# Minibinder design against the ThiamineS protein from Synergistales

Target sequence: MYVWVTVRLKGQLCWYDKERRRELTLEATSLTVRTILQKLGIPESELYMATVDGAKTSLDQPLKDGATVELLPAIGGG

Starting binder sequence: SELELEELDFVSDEEFRRYLKANRKSYRRLFRENGYSEEAVEEFERYMLDVYREIREELLDKFGEEEAREYFRKYPFRDLRKEARAYLAYLQ

Folding the sequences together gives this model.
Amino acid sequence: MYVWVTVRLKGQLCWYDKERRRELTLEATSLTVRTILQKLGIPESELYMATVDGAKTSLDQPLKDGATVELLPAIGGG
Amino acid sequence: SELELEELDFVSDEEFRRYLKANRKSYRRLFRENGYSEEAVEEFERYMLDVYREIREELLDKFGEEEAREYFRKYPFRDLRKEARAYLAYLQ
């Protein structure tokens, strides 16, 4: 059984995607925010916060099929 | 950075746009030196406004004013040259 999630890349995070997509889908037998970052090549330090269906989530929370994940970047000069 | 957003707080789209224009000199040269036109500078500025708006609205809508203020206190848009360098890297 595969889990399908929609990932929304806020701010500059879409630049890690070769097509510069602000929204994309991922599938796997299991997914967490941490594995999503790994698949997309986004360093954890670039992430300020992740939400799943509008609520804050941890990096290791298992994602349900059909979830919408939003990734908010840590934009900083420091 | 020369201008800190602590002076601006999280502000309207128009105020943020003025902030970018006031600090344009700090990053415009980088675009020119990399062979890009003023049009690319304008695209960068629109992108920065979009990023600012997205983060501001997401935080306000879902988590409230205190969370939004804390974000911009921790992650001010103070080093526009650094952001411009990142943008230029992804154009290539």
């Amino acid at each position: 059984m595969y889990v399908w999630v929609t990932v929304r890349l806020k701010g500059q995070l879409c630049w890690y995607d070769k097509e510069r997509r602000r929204e994309l889908t991922l599938e796997a037998t299991s997914l967490t925010v941490r594995t999503i970052l790994q698949k997309l090549g986004i360093p954890e330090s670039e992430l300020y916060m992740a939400t799943v269906d509008g609520a804050k989530t941890s990096l290791d929370q298992p994602l349900k099929d059909g979830a919408t994940v939003e990734l908010l970047p840590a934009i900083g000069g420091g | 950075s020369e201008l800190e957003l602590e002076e601006l707080d999280f502000v309207s789209d128009e105020e943020f746009r003025r902030y970018l224009k006031a600090n344009r000199k700090s990053y415009r040269r980088l675009f020119r030196e990399n062979g890009y036109s003023e049009e690319a500078v304008e695209e960068f500025e629109r992108y920065m406004l979009d990023v600012y708006r997205e983060i501001r609205e997401e935080l306000l809508d879902k988590f409230g004013e205190e969370e939004a203020r804390e974000y911009f206190r921790k992650y001010p848009f103070r080093d526009l040259r650094k952001e411009a360098r990142a943008y230029l890297a992804y154009l290539q």

All structures here, and all judgments of whether a change strengthens, weakens or preserves binding, are computed rather than measured.

## Binder helices facing target K56, W15 and R22

Round 1 assesses E67F, and the variant is predicted to bind less strongly than the parent sequence, meaning the best design so far. In binder helix 3, E67 hydrogen-bonds to target Y48 and forms a salt bridge with target K56. Phenylalanine can do neither, which may explain the loss, although the variant cannot be placed reliably on the target.

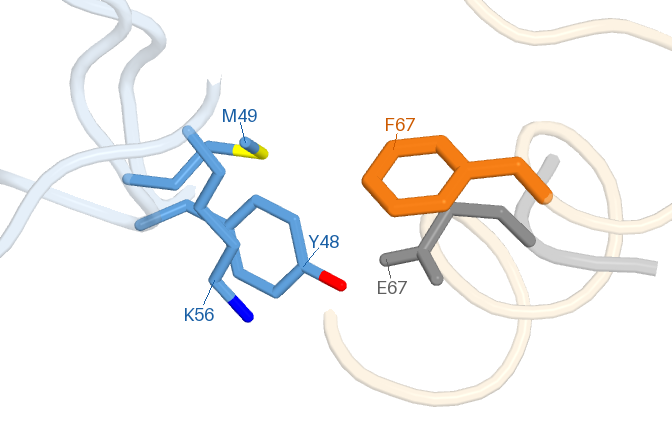
E67F near target Y48, M49 and K56, with the old side chain in gray, the new one in orange and target residues in blue. Throughout, dashed lines are the polar contacts of just the one model drawn; the description keeps to bonds found in a majority of the models.

In round 2, Y90R leaves predicted binding about where it was. Y90, in binder helix 4, rests against target W15 and R20, while arginine keeps only the W15 contact. An aromatic ring seems dispensable here, but with no gain the parent sequence stays.

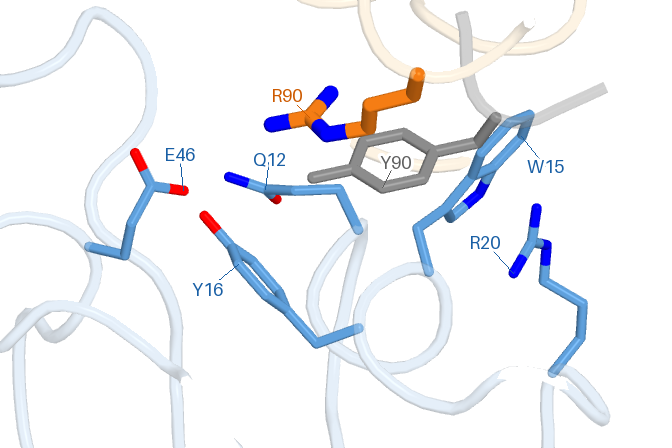
Y90R beside target W15, Y16 and R20.

Round 3 brings E54L, probably a looser binder than the parent sequence. E54, in binder helix 2, hydrogen-bonds to the backbone of target G11 and pairs with the positive charge of target R22. Leucine has no polar group for either role, and the variant has no dependable modelled position.

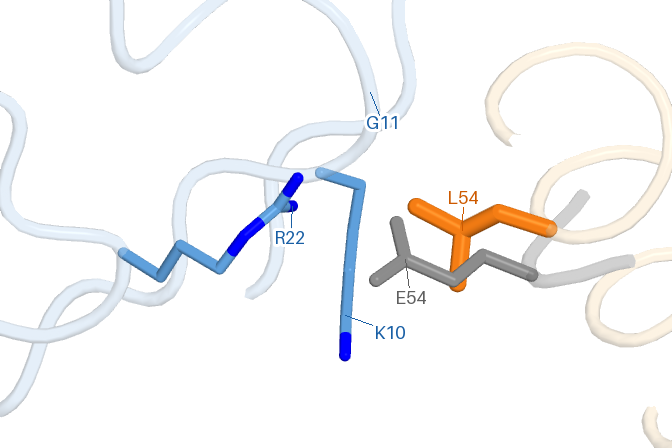
E54L with target K10, G11 and R22.

Round 4 tests E54T, and this variant is also expected to bind less strongly. Its placement is again uncertain. Threonine is polar but short and uncharged, so a hydroxyl is probably no replacement for the carboxylate that reaches target G11 and R22.

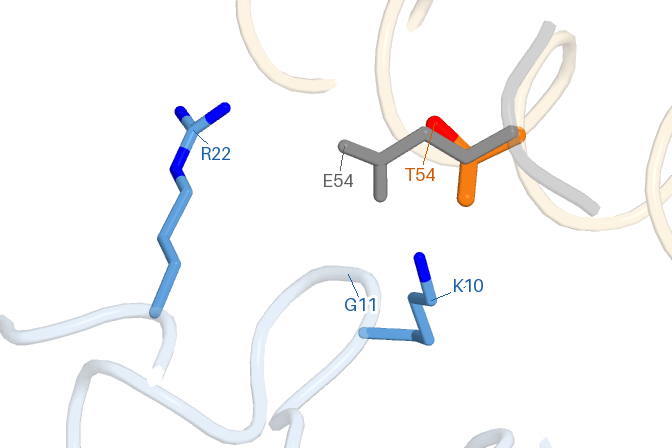
E54T with target K10, G11 and R22.

## The target's glycine tail and the face of binder helix 2

In round 5, D79G pushes predicted binding sharply upward. D79, in the binder loop before helix 4, only grazes target G77, and glycine lightly brushes G76, G77 and G78 of the target's tail. The larger changes lie nearby: binder K82 now meets target E46 and hydrogen-bonds to the backbone of target A74, and binder E83 reaches target Q12. Binder Y71 loses its hydrogen bond to the target I75 backbone.

Glycine removes a side chain and permits more backbone angles, so it plausibly lets the loop and helix 4 settle against the target. D79G is carried forward in the parent sequence.

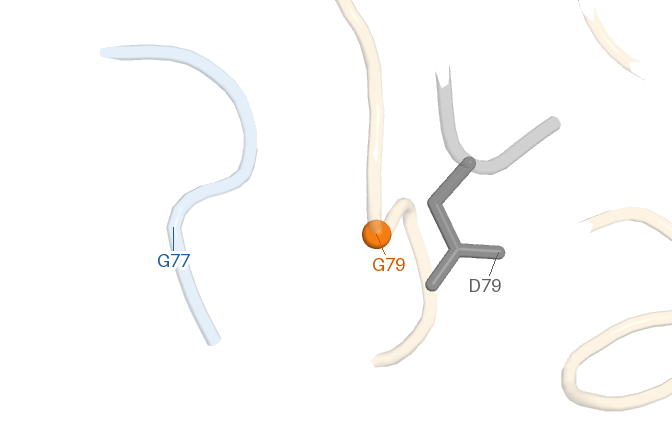
D79G next to target G77.

Round 6 turns to E83L, likely much looser than the parent sequence. In binder helix 4, E83 lies against target Q12 and I75 and hydrogen-bonds to the backbone of target G76. Leucine merely touches G76, and binder K82 loses its hold on target E46 and A74. The glutamate may anchor this whole stretch.

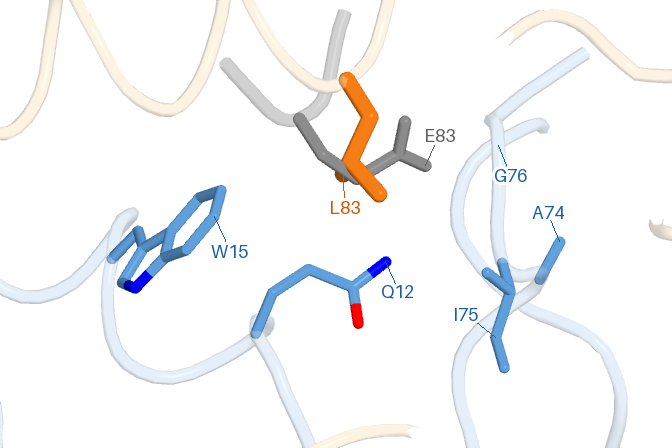
E83L among target Q12, A74, I75 and G76.

Round 7 examines E54V, which is predicted to bind less strongly. Valine keeps the glutamate's contact with target K10 but gives up the hydrogen bond to target G11 and the salt bridge with target R22. Binder K82 also loses its bond to target A74. Nonpolar contact alone appears insufficient at this position.

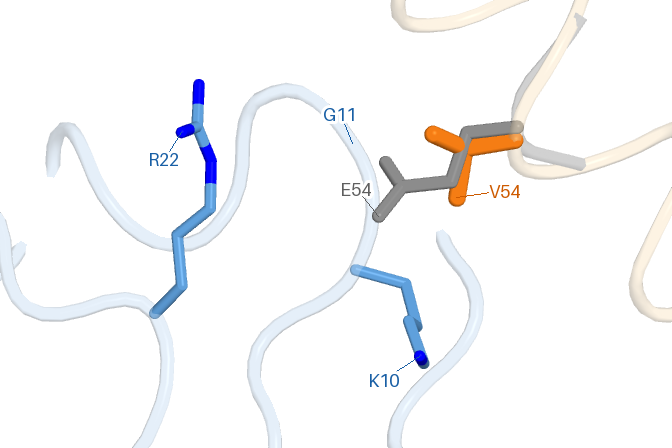
E54V with target K10, G11 and R22.

In round 8, I55F drives predicted binding steeply downward. I55, in binder helix 2, sits against target P73. A rigid phenyl ring may be too bulky for that space, but no trustworthy complex emerges to confirm this.

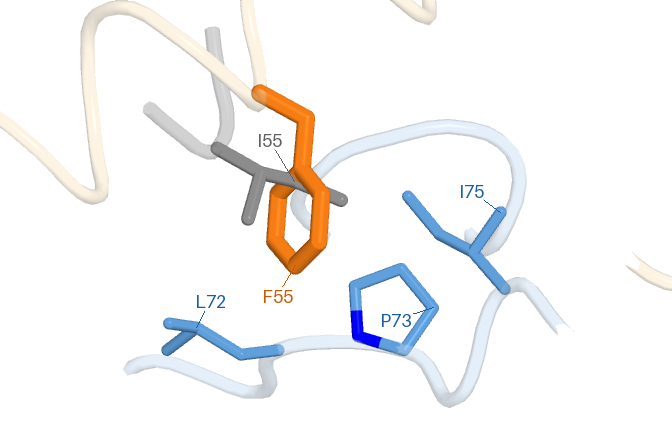
I55F facing target L72, P73 and I75.

## The target's strands and the rim of the interface

Round 9 introduces E58Y, probably tighter than the parent sequence. In binder helix 2, E58 forms a salt bridge with target K10 and touches target L72, but sits close to the like charge of target E70. Tyrosine lies across target K10, E70 and L72 and hydrogen-bonds to target T51 and E70.

Relieving the repulsion while covering more of the strand surface seems to outweigh the lost salt bridge. E58Y joins D79G in the parent sequence.

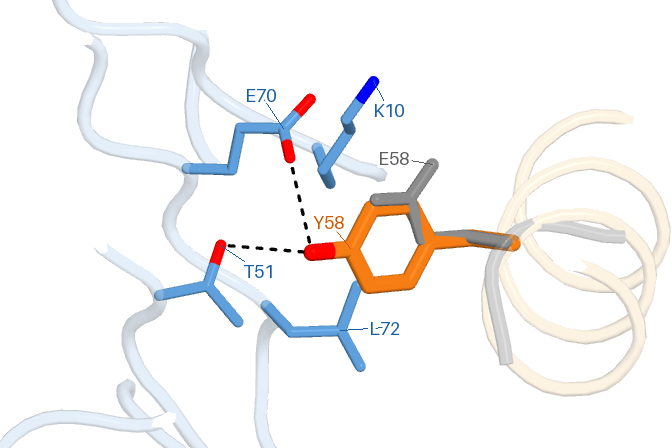
E58Y against target K10, T51, E70 and L72.

Round 10 assesses E70R, at the binder's own position 70, and the variant is computed to bind about as strongly as the parent sequence. Neither side chain makes a lasting target contact from this spot in helix 3, which probably explains why reversing the charge matters so little. The substitution is not kept.

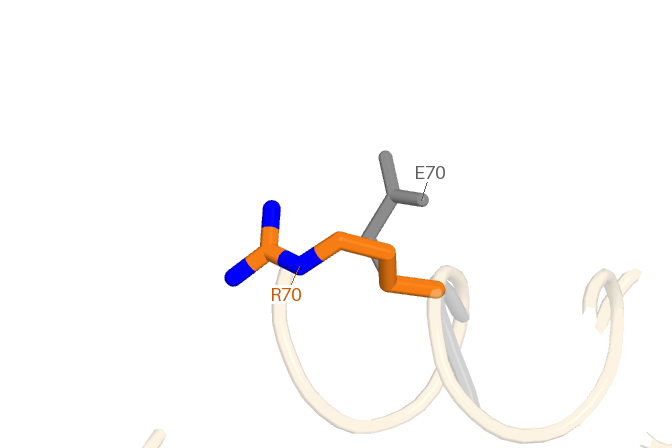
E70R on the binder, with no target residue close enough to draw.

In round 11, E67Y lowers predicted binding. Tyrosine touches target Y48 and hydrogen-bonds to both it and target K56, but the salt bridge is gone. Binder Y75 and E83 also lose contact with target I75, though binder V51 gains it. Together with E67F, this suggests that the position needs negative charge more than an aromatic ring.

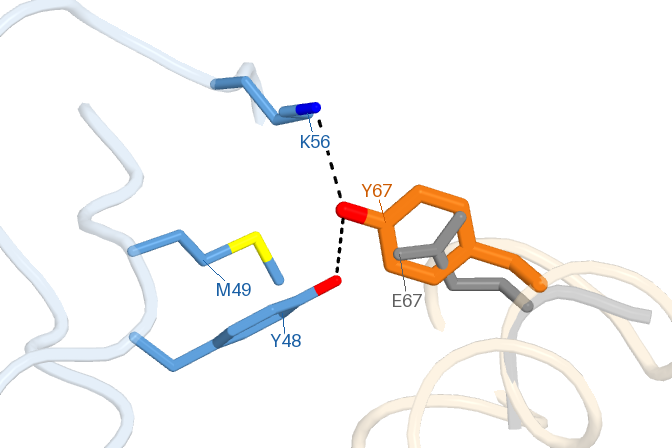
E67Y near target Y48, M49 and K56.

Round 12 brings Y87M, probably indistinguishable in binding from the parent sequence, which stays. Both tyrosine and methionine rest on target W15 from binder helix 4. A flexible hydrophobic side chain apparently covers the indole ring about as well as an aromatic one.

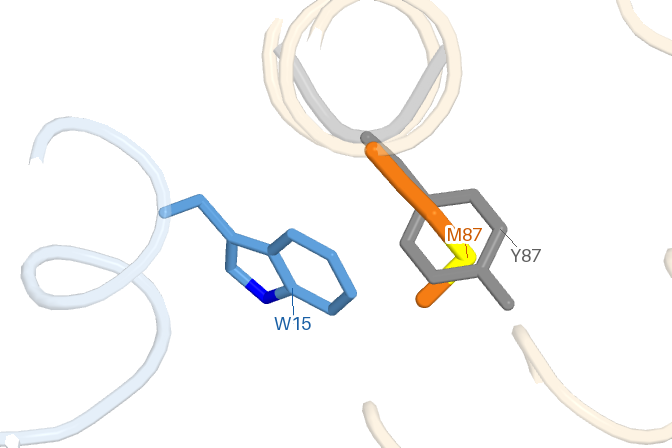
Y87M against target W15.

## Patches around target E46 and M49

Round 13 tests E83R, and the variant is predicted to bind far less strongly. Binder E83 sits near the like charge of target E46, and arginine turns that pairing into a salt bridge while hydrogen-bonding to the target I75 backbone. However, the bond to target G76 disappears, as do the contacts of binder K82 with target E46 and A74. The new charge pair seems a poor trade for the arrangement it disrupts.

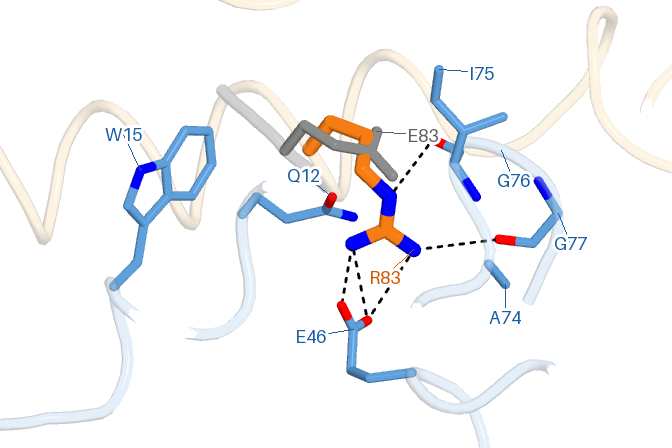
E83R among target Q12, E46, I75 and G76.

In round 14, E83F sends predicted binding sharply downward. Phenylalanine contacts target Q12, W15 and I75 but cannot hydrogen-bond to target G76. Binder K82 again loses target E46, salt bridge included, and its bond to target A74. Leucine, arginine and phenylalanine all forfeit the G76 bond and unseat K82, suggesting that E83 and K82 work as a unit.

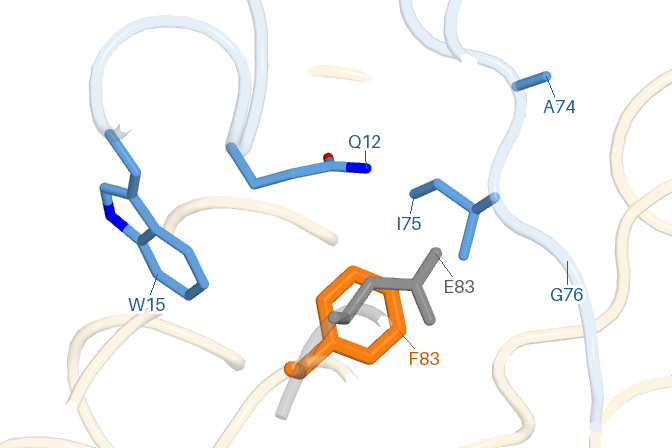
E83F among target Q12, W15, I75 and G76.

Round 15 turns to F63V, likely far looser than the parent sequence. From binder helix 2, F63 spans target M49, T51 and K56, whereas valine reaches only M49. Binder K82 also loses its bond to target A74. Small gains elsewhere, such as binder V51 meeting target I75, apparently cannot replace the ring's broad coverage.

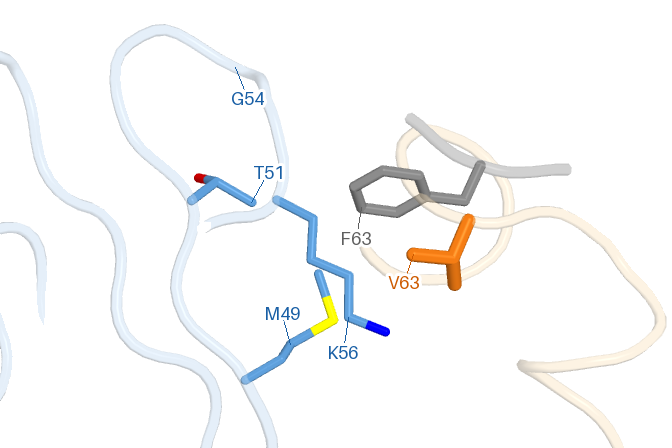
F63V over target M49, T51, G54 and K56.

## Around target W15 and G11

Round 16 examines Y47S, which is predicted to bind more strongly. In the parent sequence, Y47 of binder helix 2 leans on target W15 without the hydrogen bonds it made in the starting design. Serine keeps the W15 contact, while binder M48 now reaches W15 too and binder A86 meets target Y16.

Removing the large ring may let the neighbouring residues close in on this aromatic patch. Y47S enters the parent sequence alongside D79G and E58Y.

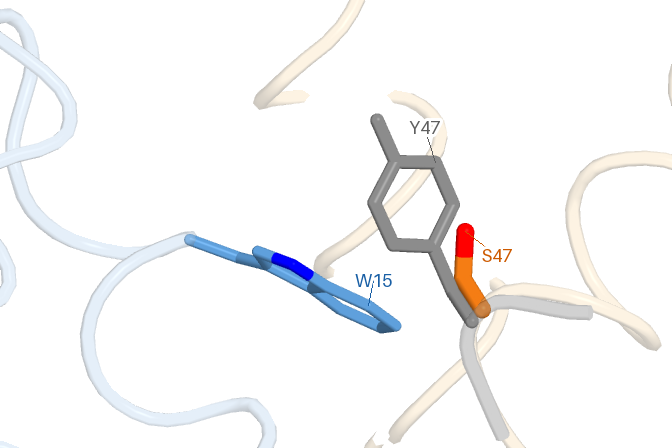
Y47S beside target W15.

In round 17, Y90F makes no real difference to predicted binding and is not kept. Both residues touch target R20 and hydrogen-bond to it through the binder backbone, and phenylalanine also contacts target W15. The tyrosine hydroxyl seems to contribute little, consistent with the tolerance for arginine here.

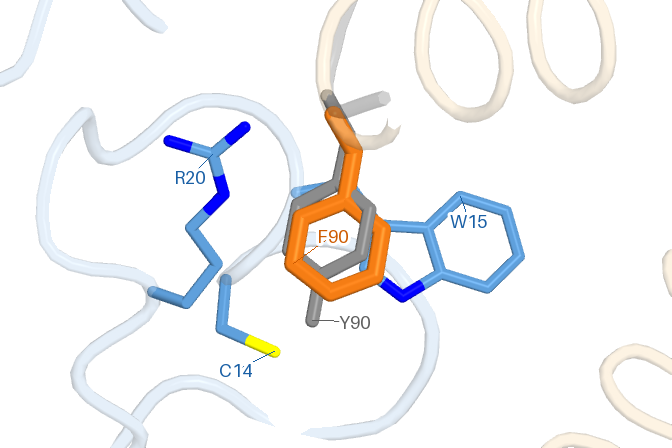
Y90F near target C14, W15 and R20.

Round 18 brings E54S, probably looser than the parent sequence, which is retained. Serine only skims target G11, giving up the hydrogen bond there along with the contacts to target K10 and R22. Binder G79 also loses its backbone hydrogen bonds to target G77 and G78. As with leucine, threonine and valine, the likely shortfall is the lack of a long, negatively charged side chain.

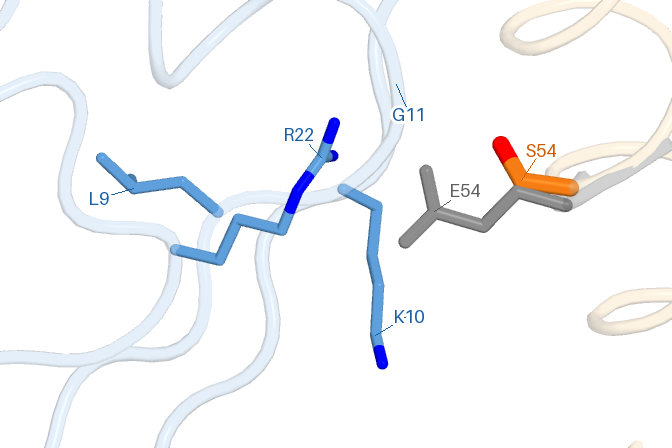
E54S with target L9, K10, G11 and R22.

## What the target wants from a binder

The best design overall is Y47S/E58Y/D79G, with a confidently modelled interface and far stronger predicted binding than the starting design.

Final binder sequence: SELELEELDFVSDEEFRRYLKANRKSYRRLFRENGYSEEAVEEFERSMLDVYREIREYLLDKFGEEEAREYFRKYPFRGLRKEARAYLAYLQ

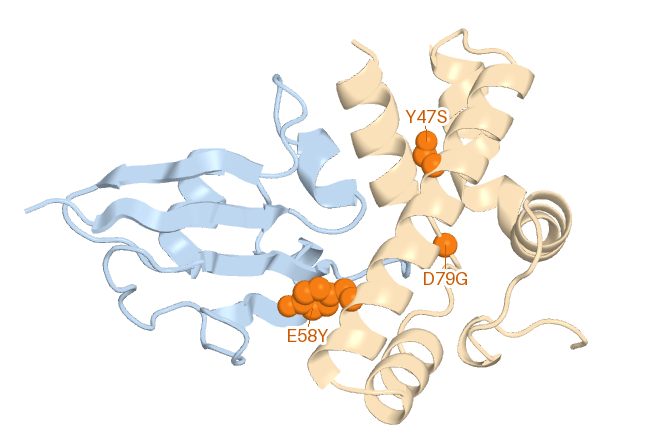
The whole final complex, with the target in pale blue, the binder in pale orange and the side chains that differ from the start as orange spheres.

The predictions favor glutamate at binder positions 54, 67 and 83. E54 engages target G11 and R22, E67 pairs with target K56, and E83 bonds to the target G76 backbone while apparently helping binder K82 hold target E46 and A74. Every replacement tried at these positions lowers predicted binding, even one that creates a new salt bridge.

Over the target's strands, the predictions favor broad rings: binder F63 across target M49, T51 and K56, and binder Y58, whose hydroxyl can hydrogen-bond, by target T51, E70 and L72. Beside target P73, binder position 55 does better with isoleucine than with phenylalanine.

Small residues are favored at binder position 79, where glycine lets the backbone lie along the target's tail, and at position 47, where serine appears to make room around target W15. Binder positions 70, 87 and 90 tolerate the substitutions tried without gain. The changes to avoid are removing the anchoring glutamates, shrinking F63 and enlarging I55.